User: How can a binder grip a surface where acidic and basic side chains crowd around small nonpolar patches? That is the problem at this mostly helical site on a carboxymuconolactone decarboxylase family protein from Burkholderiaceae.

The target sequence: MEDRPIHSDGTPTRRAVLGDTYVDNALRRDDPFNRPMQQWLTEHVWGGCWASDALPRSTRSLVTLAFLIVLDRTDELRLHFRGAIRNGCSVIEIREVLMQAAGYCGAPAAVGAFKIANEVLADEIAALARDA

The starting minibinder, 93 residues long: SNELKGVVLSPEERERALEAFEEFLANYPELAEDAEEIFERVYRGAAYLVIEMGEEPSLEVLERNTRIKFKYELGFSDEEIDELVEIIREYVQ

Co-folded model of the target and the binder:
């Protein structure tokens, strides 16, 4: 049993979830106005919320998708659909989150999330169809 | 890959779009070597939208999927992606 980390270096986790190229490009554009928020997110979100292994990172991605659907955060939803795939979520697991959202958040929110998923996960959805 | 070559654009237009990707990504040494692979993934995604989702074959479908991949997978800004899209239009049109 390990204590839950409070403030760890979140950079490795951010890269694992979002991809090295994504993070490299985001860091290239760093600026003084946005830097404090990026540092806060790295420390508290990536180094805090994502740090504990009591919930697998793939499961954390699915939970994160659910929050973003409810909040109607479409840009973040697009980002985290890609992150979920990178974290090892299957397209089917992601679809199940969207179906769950239909029941608890309403069909319009779920339909909107499906449209986004079809756009950002096109390759993965196509691969599923070929292998079925 | 090659079986999808003409689905979104003519084969000649596809090749010019690849050249646009190569020109843009030449400015990013960490990605320049991967330009063809990046293009093929974008093109395949656009082909899926045409074949499975009923989108019209067009440069616009390629441009939209380019924006999605470059922004949310590769982390480019909207301004940087605008530059790439302009190069694509110059090469293809």
């Amino acid at each position: 049993m390990e204590d839950r980390p409070i403030h760890s270096d979140g950079t490795p986790t951010r890269r694992a979830v979002l991809g090295d190229t994504y993070v490299d490009n985001a860091l290239r554009r760093d600026d003084p106005f946005n830097r404090p928020m990026q540092q806060w997110l790295t420390e508290h979100v990536w180094g805090g919320c994502w740090a504990s292994d009591a919930l697998p990172r793939s499961t954390r991605s699915l939970v994160t998708l659910a929050f973003l659907i409810v909040l109607d955060r479409t840009d973040e939803l697009r980002l985290h659909f890609r992150g979920a795939i990178r974290n090892g979520c299957s397209v089917i697991e992601i679809r199940e989150v969207l179906m769950q959202a239909a029941g608890y958040c309403g069909a319009p929110a779920a339909v909107g999330a499906f449209k986004i998923a079809n756009e950002v996960l096109a390759d993965e959805i196509a691969a599923l169809a070929r292998d079925a | 890959s090659n079986e999808l070559k003409g689905v979104v654009l003519s084969p000649e237009e596809r090749e010019r779009a690849l050249e646009a990707f190569e020109e843009f990504l030449a400015n990013y040494p960490e990605l320049a070597e991967d330009a063809e692979e990046i293009f093929e993934r974008v093109y395949r995604g656009a082909a899926y939208l045409v074949i499975e989702m009923g989108e019209e074959p067009s440069l616009e479908v390629l441009e939209r999927n380019t924006r999605i991949k470059f922004k949310y997978e590769l982390g480019f800004s909207d301004e940087e992606i605008d530059e790439l899209v302009e190069i694509i239009r110059e090469y293809v049109q």

Model: It has to match charges while covering the nonpolar surface between them. In the starting model, binder Arg41 and Arg44 pair with target Asp123, binder Glu73 with target Arg82, and binder Glu80 with target Arg28 and Arg29. The binder's Tyr48, Ile68 and Tyr72 supply packing. All structures and outcomes here are computed predictions, with no experimental test behind them.

User: What happens with Glu30Phe in the binder?

Model: It is predicted to stabilize the complex. Glu30 sits in a loop and has no lasting contact with the target, whereas the phenylalanine rests against target Asn25. An aromatic ring offers a broad face to a flat amide, which plausibly explains the gain. This candidate becomes the running best.

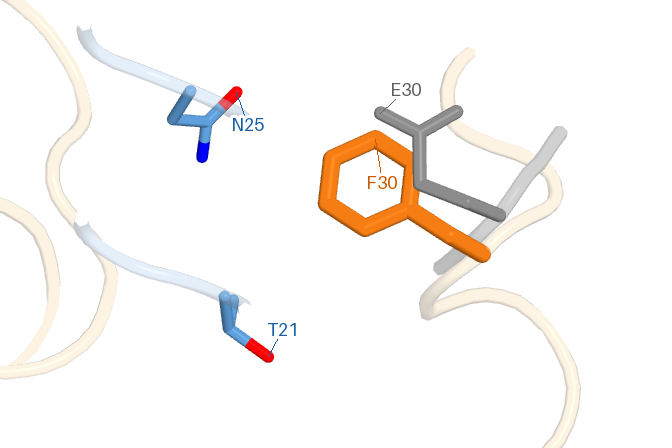
Glu30Phe near target Thr21 and Asn25, with the old side chain in gray, the new one in orange and target residues in blue. These views use one predicted model apiece and draw its polar contacts as dashes; the text follows the consensus of the predictions, so the two can differ.

User: And Ile68Leu + Glu73His, added to that?

Model: Predicted affinity is lower, so neither change is kept. Both lie in the binder's third helix. Ile68 touches target Glu119 and Val120, but leucine reaches only Glu119. Histidine replaces the packing and salt bridge with target Arg82 by a hydrogen bond, and binder Tyr48 loses a hydrogen bond to target Asn118. Reduced packing and the missing charge pair could each contribute.

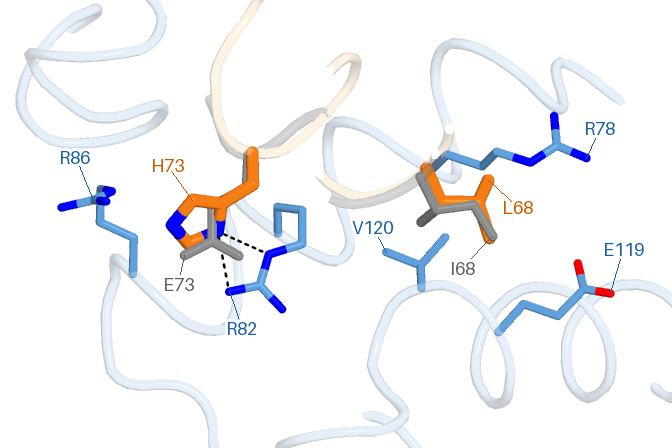
Ile68Leu + Glu73His, with target Arg78, Arg82, Arg86, Glu119 and Val120.

User: What does Gly45Ala do?

Model: It is predicted to be tolerated, with no clear gain. In the second helix, glycine and alanine alike only graze target Ala122 and Asp123, so the added methyl group seems to find little to do. The running best keeps glycine.

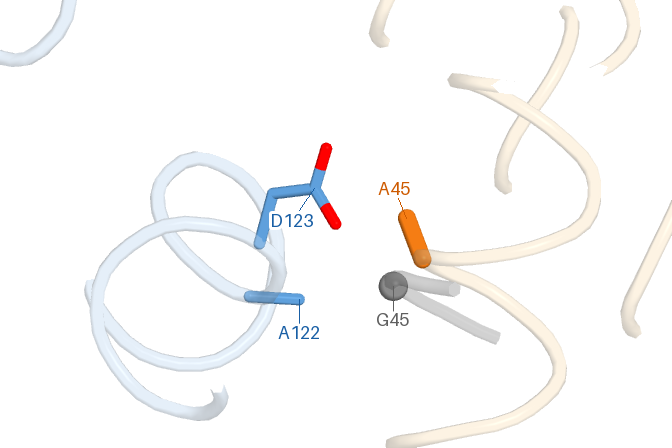
Gly45Ala beside target Ala122 and Asp123.

User: How about Leu74Phe + Glu80Ile?

Model: This candidate is a poorer predicted binder and is dropped. In the third helix, phenylalanine does what leucine does, touching target Thr21 and hydrogen bonding through its backbone to Asn25. In the fourth helix, isoleucine gives up Glu80's salt bridges to target Arg28 and Arg29. That looks like the likelier cost, although the changes are not separated and other contacts also go, including binder Arg41's bridge to target Asp123.

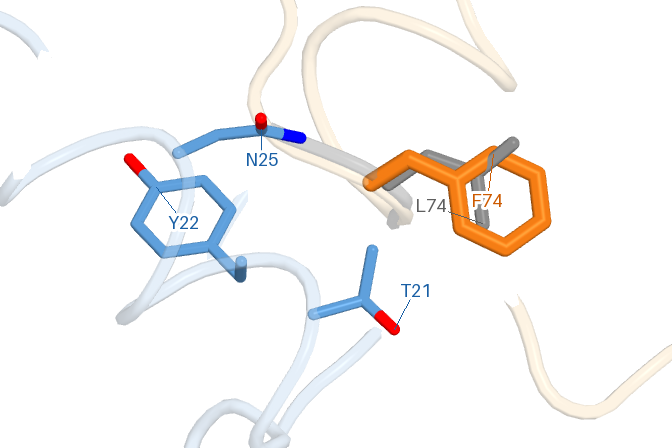
Leu74Phe, with target Thr21, Tyr22 and Asn25.

User: What comes of Asn2Glu + Asn65Leu?

Model: The pair is predicted to be advantageous and joins Glu30Phe in the running best. Loop position 2 has no persistent target contact either way. In the third helix, Asn65 brushes target Glu119, and leucine brushes Ala122 as well. Leucine generally favors helices more than asparagine does, which may help. The contacts explain little, however, and binder Glu55 even ends up near the like charge of target Glu119.

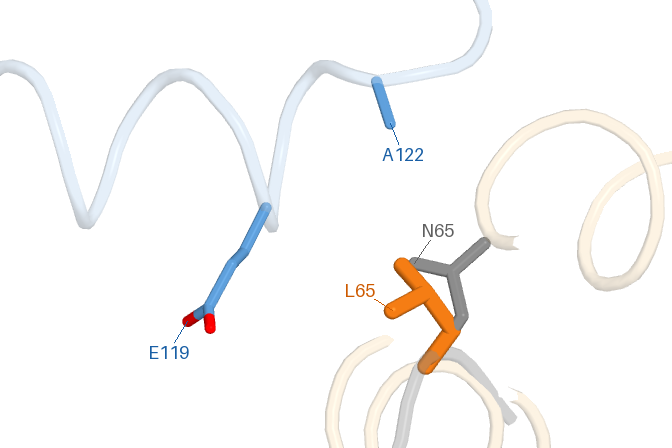
Asn65Leu near target Glu119 and Ala122.

User: And Arg41Lys + Met53Gln?

Model: Predicted affinity is about the same, and the running best stands. Both positions are in the second helix. Arg41 forms salt bridges with target Asp123 and Glu124 but lies near the positive target Arg82, while lysine here simply leans on Asp123. Glutamine keeps only a trace of methionine's contact with target Asn118. Relief from repulsion may offset the lost attractions.

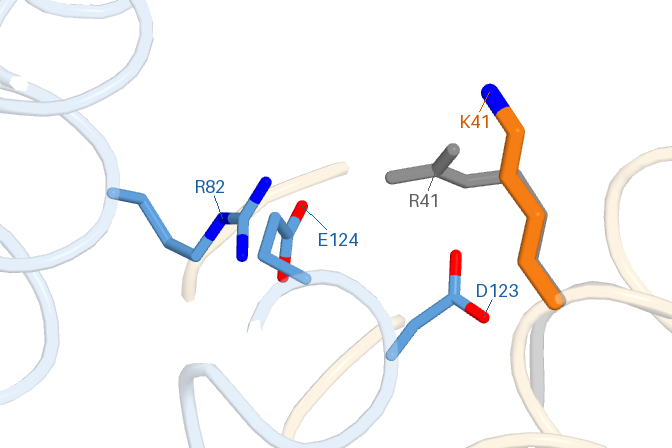
Arg41Lys, with target Arg82, Asp123 and Glu124.

User: What about Arg41Lys + Lys69Ala?

Model: This is a better predicted binder, and both changes are carried forward. Lys41 now lies against target Asp123 and forms a salt bridge with Glu124, though it remains near Arg82. Position 69, in the binder's third helix, makes no regular target contact as lysine or alanine. The contacts offer no clear reason for the gain, and since neither change appears alone, neither can take the credit.

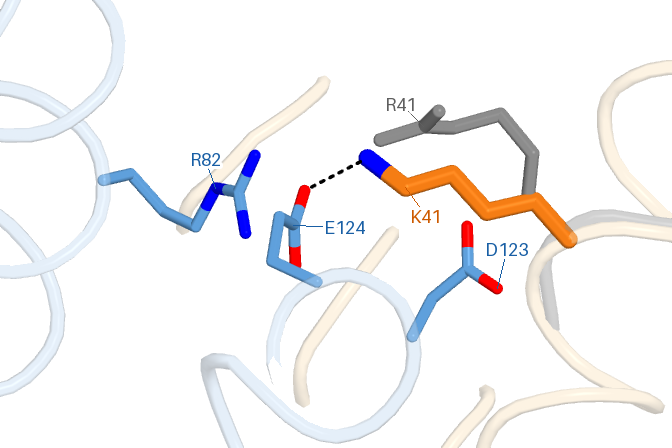
Arg41Lys in this candidate, among target Arg82, Asp123 and Glu124.

User: How does Tyr48Leu + Phe76His fare?

Model: It is predicted to be severely damaging and is set aside. In the running best, Tyr48 on the second helix hydrogen bonds to target Asn118 and lies across Asn118, Ala122, Ile125 and Ala126. Binder Phe76, in a loop, covers target Asn25. The candidate cannot be placed reliably on the target, so its contacts are unknown. A shorter side chain at 48 and a more polar ring at 76 could both weaken packing.

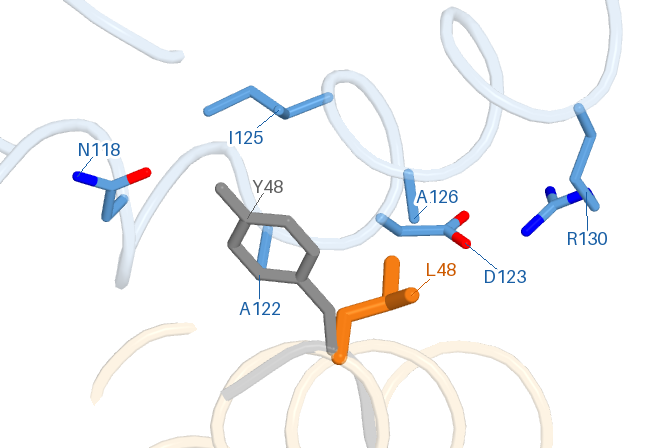
Tyr48Leu overlaid on the earlier design's pose, with target Asn118, Ala122, Ile125 and Ala126 among the residues shown.

User: And Leu65Ile + Ser77Tyr?

Model: Predicted affinity is much lower, so the running best is unchanged. Leu65 only skims target Glu119 and Ala122, while loop residue Ser77 sits against target Arg29. No dependable binding arrangement emerges after the changes. Tyrosine might crowd the loop, or the beta-branched isoleucine might fit its helix less well, but both are conjectures.

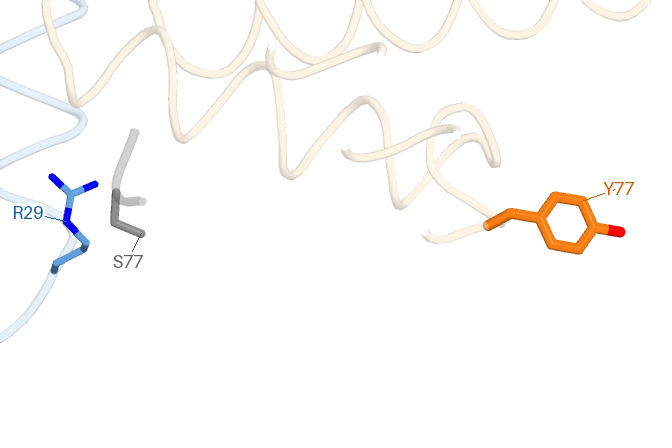
Ser77Tyr superimposed on the earlier design's pose, beside target Arg29.

User: What is the effect of Ile68Val + Glu73Ser?

Model: They are predicted to destabilize the complex greatly and are not kept. The shorter valine holds on to target Val120 but loses Glu119. Serine hydrogen bonds to target Arg82 without glutamate's packing or charge. As with Ile68Leu + Glu73His, this suggests that a neutral hydrogen bond may be a poor substitute for the salt bridge, though position 68 could equally be responsible.

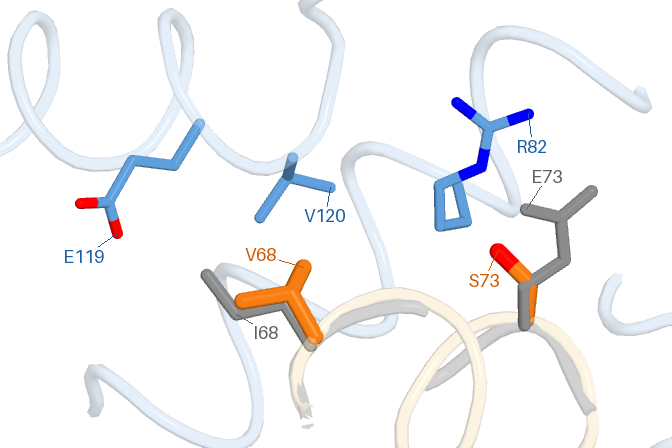
Ile68Val + Glu73Ser, with target Arg82, Glu119 and Val120.

User: What does Tyr48Ser do alone?

Model: It gives a far poorer predicted binder, so tyrosine stays. Serine touches only target Ala122, giving up Asn118, Ile125 and Ala126. Binder Leu49 picks up contact with target Ala122, but binder Lys41 loses target Asp123 and Glu124. This single change shows that position 48 matters in the model, probably because tyrosine both spans a nonpolar patch and reaches a polar partner.

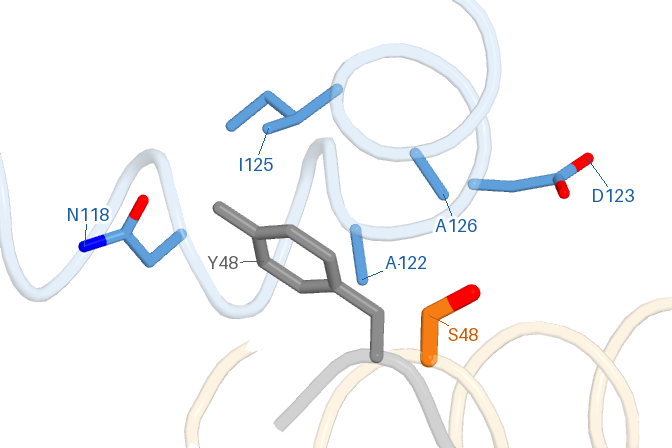
Tyr48Ser, with target Asn118, Ala122, Asp123, Ile125 and Ala126.

User: How about Ile68Val + Phe76Met?

Model: The combination is predicted to be very damaging and is discarded. Valine again keeps only target Val120. Methionine makes glancing contact with target Asn25 and Arg29, where phenylalanine sits firmly on Asn25, and binder Lys41 loses its bridge to target Glu124. A flexible chain may be a weak replacement for a flat ring, but the valine could share the blame.

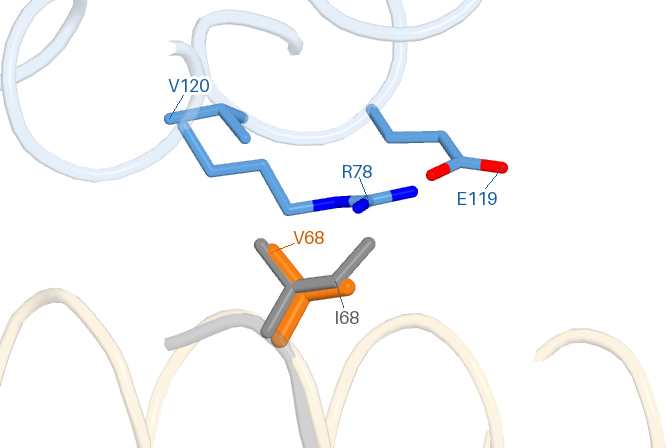
Ile68Val near target Arg78, Glu119 and Val120.

User: And Phe76Ser by itself?

Model: Predicted affinity falls sharply, and Phe76 is retained. The change removes the ring that covers target Asn25, and the model finds no trustworthy placement for the binder. Together with the histidine and methionine candidates, this points to a need for a large nonpolar ring, perhaps to shape the binder's loop as well as to touch the target.

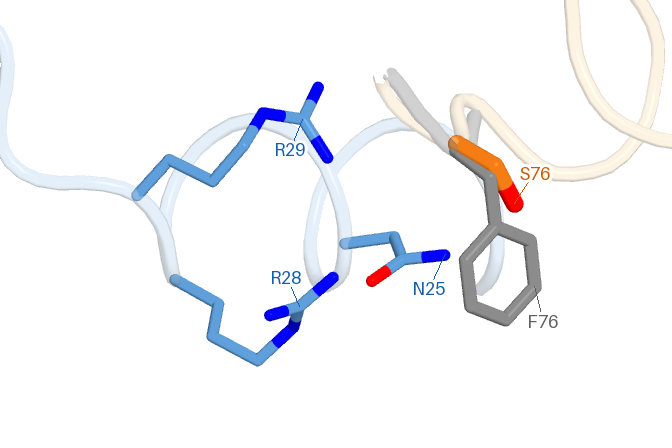
Phe76Ser laid over the earlier design's pose, with target Asn25, Arg28 and Arg29.

User: What happens with Arg44Asp?

Model: It is predicted to destabilize the complex strongly, so it is not adopted. Arg44, on the second helix, lies against target Asp123 and forms a salt bridge with it, despite the nearby target Arg130. Aspartate holds no stable contact. Binder Lys41 also loses its bridge to target Glu124, and binder Tyr48 loses target Asn118. A new bridge from binder Glu73 to target Arg86 does not compensate. A short acid facing Asp123 probably unsettles this whole stretch of interface.

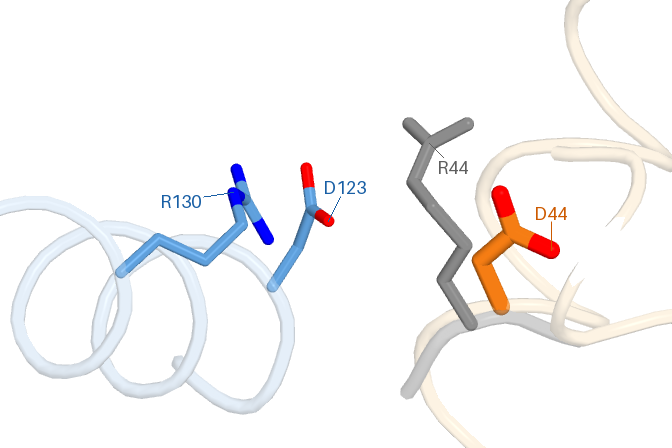
Arg44Asp, with target Asp123 and Arg130.

User: What about Leu49Phe?

Model: The candidate is a poorer predicted binder, and leucine stays. From the second helix, Leu49 hardly reaches target Asn118 and Glu119, whereas phenylalanine presses on both and on Ala122. However, binder Tyr48 stops packing against target Asn118, and binder Arg64 loses its salt bridge to target Glu119. The larger ring seems to win its contacts by displacing more useful ones.

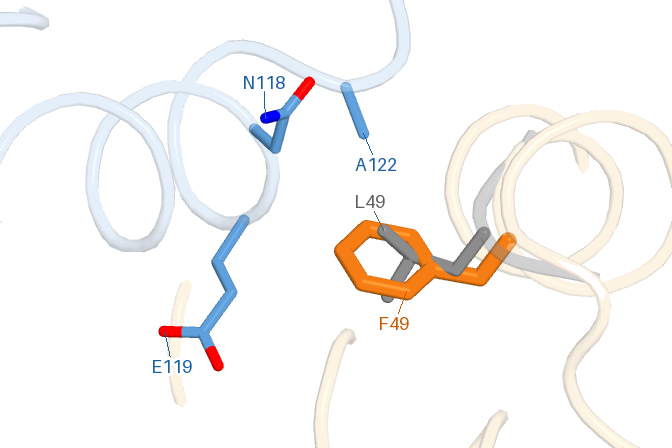
Leu49Phe beside target Asn118, Glu119 and Ala122.

User: And Arg44Met + Arg64Thr?

Model: Predicted affinity is far lower, and neither change is kept. Methionine only grazes target Asp123 and Arg130, and threonine, in the third helix, loses Arg64's bridge to target Glu119. As with Arg44Asp, binder Lys41 loses its bridge to target Glu124 and binder Tyr48 parts from target Asn118. The shared pattern suggests that position 44 needs positive charge as well as length, though the loss at 64 may add to the cost.

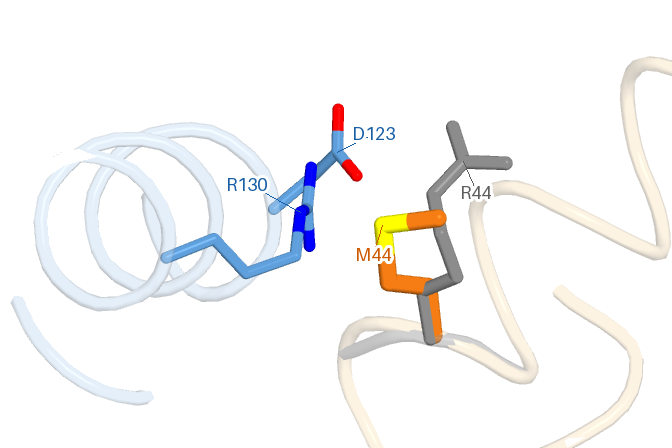
Arg44Met, with target Asp123 and Arg130.

User: Which design comes out best overall?

Model: The one carrying Asn2Glu + Glu30Phe + Arg41Lys + Asn65Leu + Lys69Ala. It is a far better predicted binder than the start, and its interface is modelled with confidence.

Its sequence: SEELKGVVLSPEERERALEAFEEFLANYPFLAEDAEEIFEKVYRGAAYLVIEMGEEPSLEVLERLTRIAFKYELGFSDEEIDELVEIIREYVQ

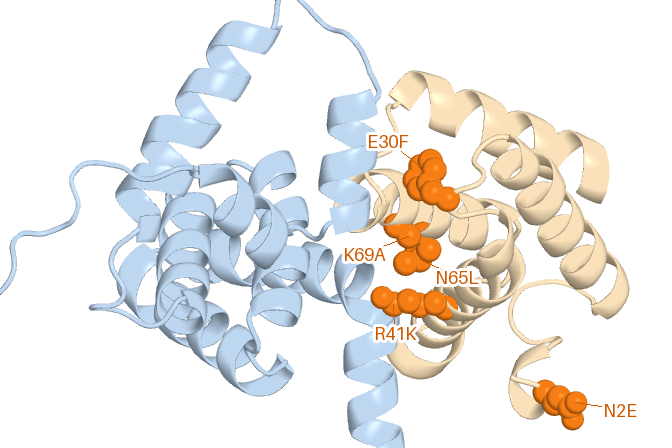
The whole final complex, with the target in pale blue, the binder in pale orange and side chains that differ from the start as orange spheres.

User: So what does this target want from a binder?

Model: The predictions favor aromatic packing surrounded by matched charges. The clearest evidence, from single changes, supports binder Tyr48 across target Asn118, Ala122, Ile125 and Ala126, binder Phe30 and Phe76 against target Asn25, and the long, positive binder Arg44 at target Asp123.

Paired changes suggest, less firmly, keeping binder Ile68 on target Glu119 and Val120, binder Arg64 at target Glu119, binder Glu73 at target Arg82, binder Glu80 at target Arg28 and Arg29, and a small residue at binder position 77. Binder Tyr72 contacts target Asp75, Arg78 and Leu79 but is never varied. The binder's Glu2, Lys41, Leu65 and Ala69 are favored only as members of pairs.

The predictions argue against shrinking the aromatic anchors, neutralizing or reversing the salt-bridging charges, and adding bulk at binder position 49, where new contacts appear to come at the expense of existing ones.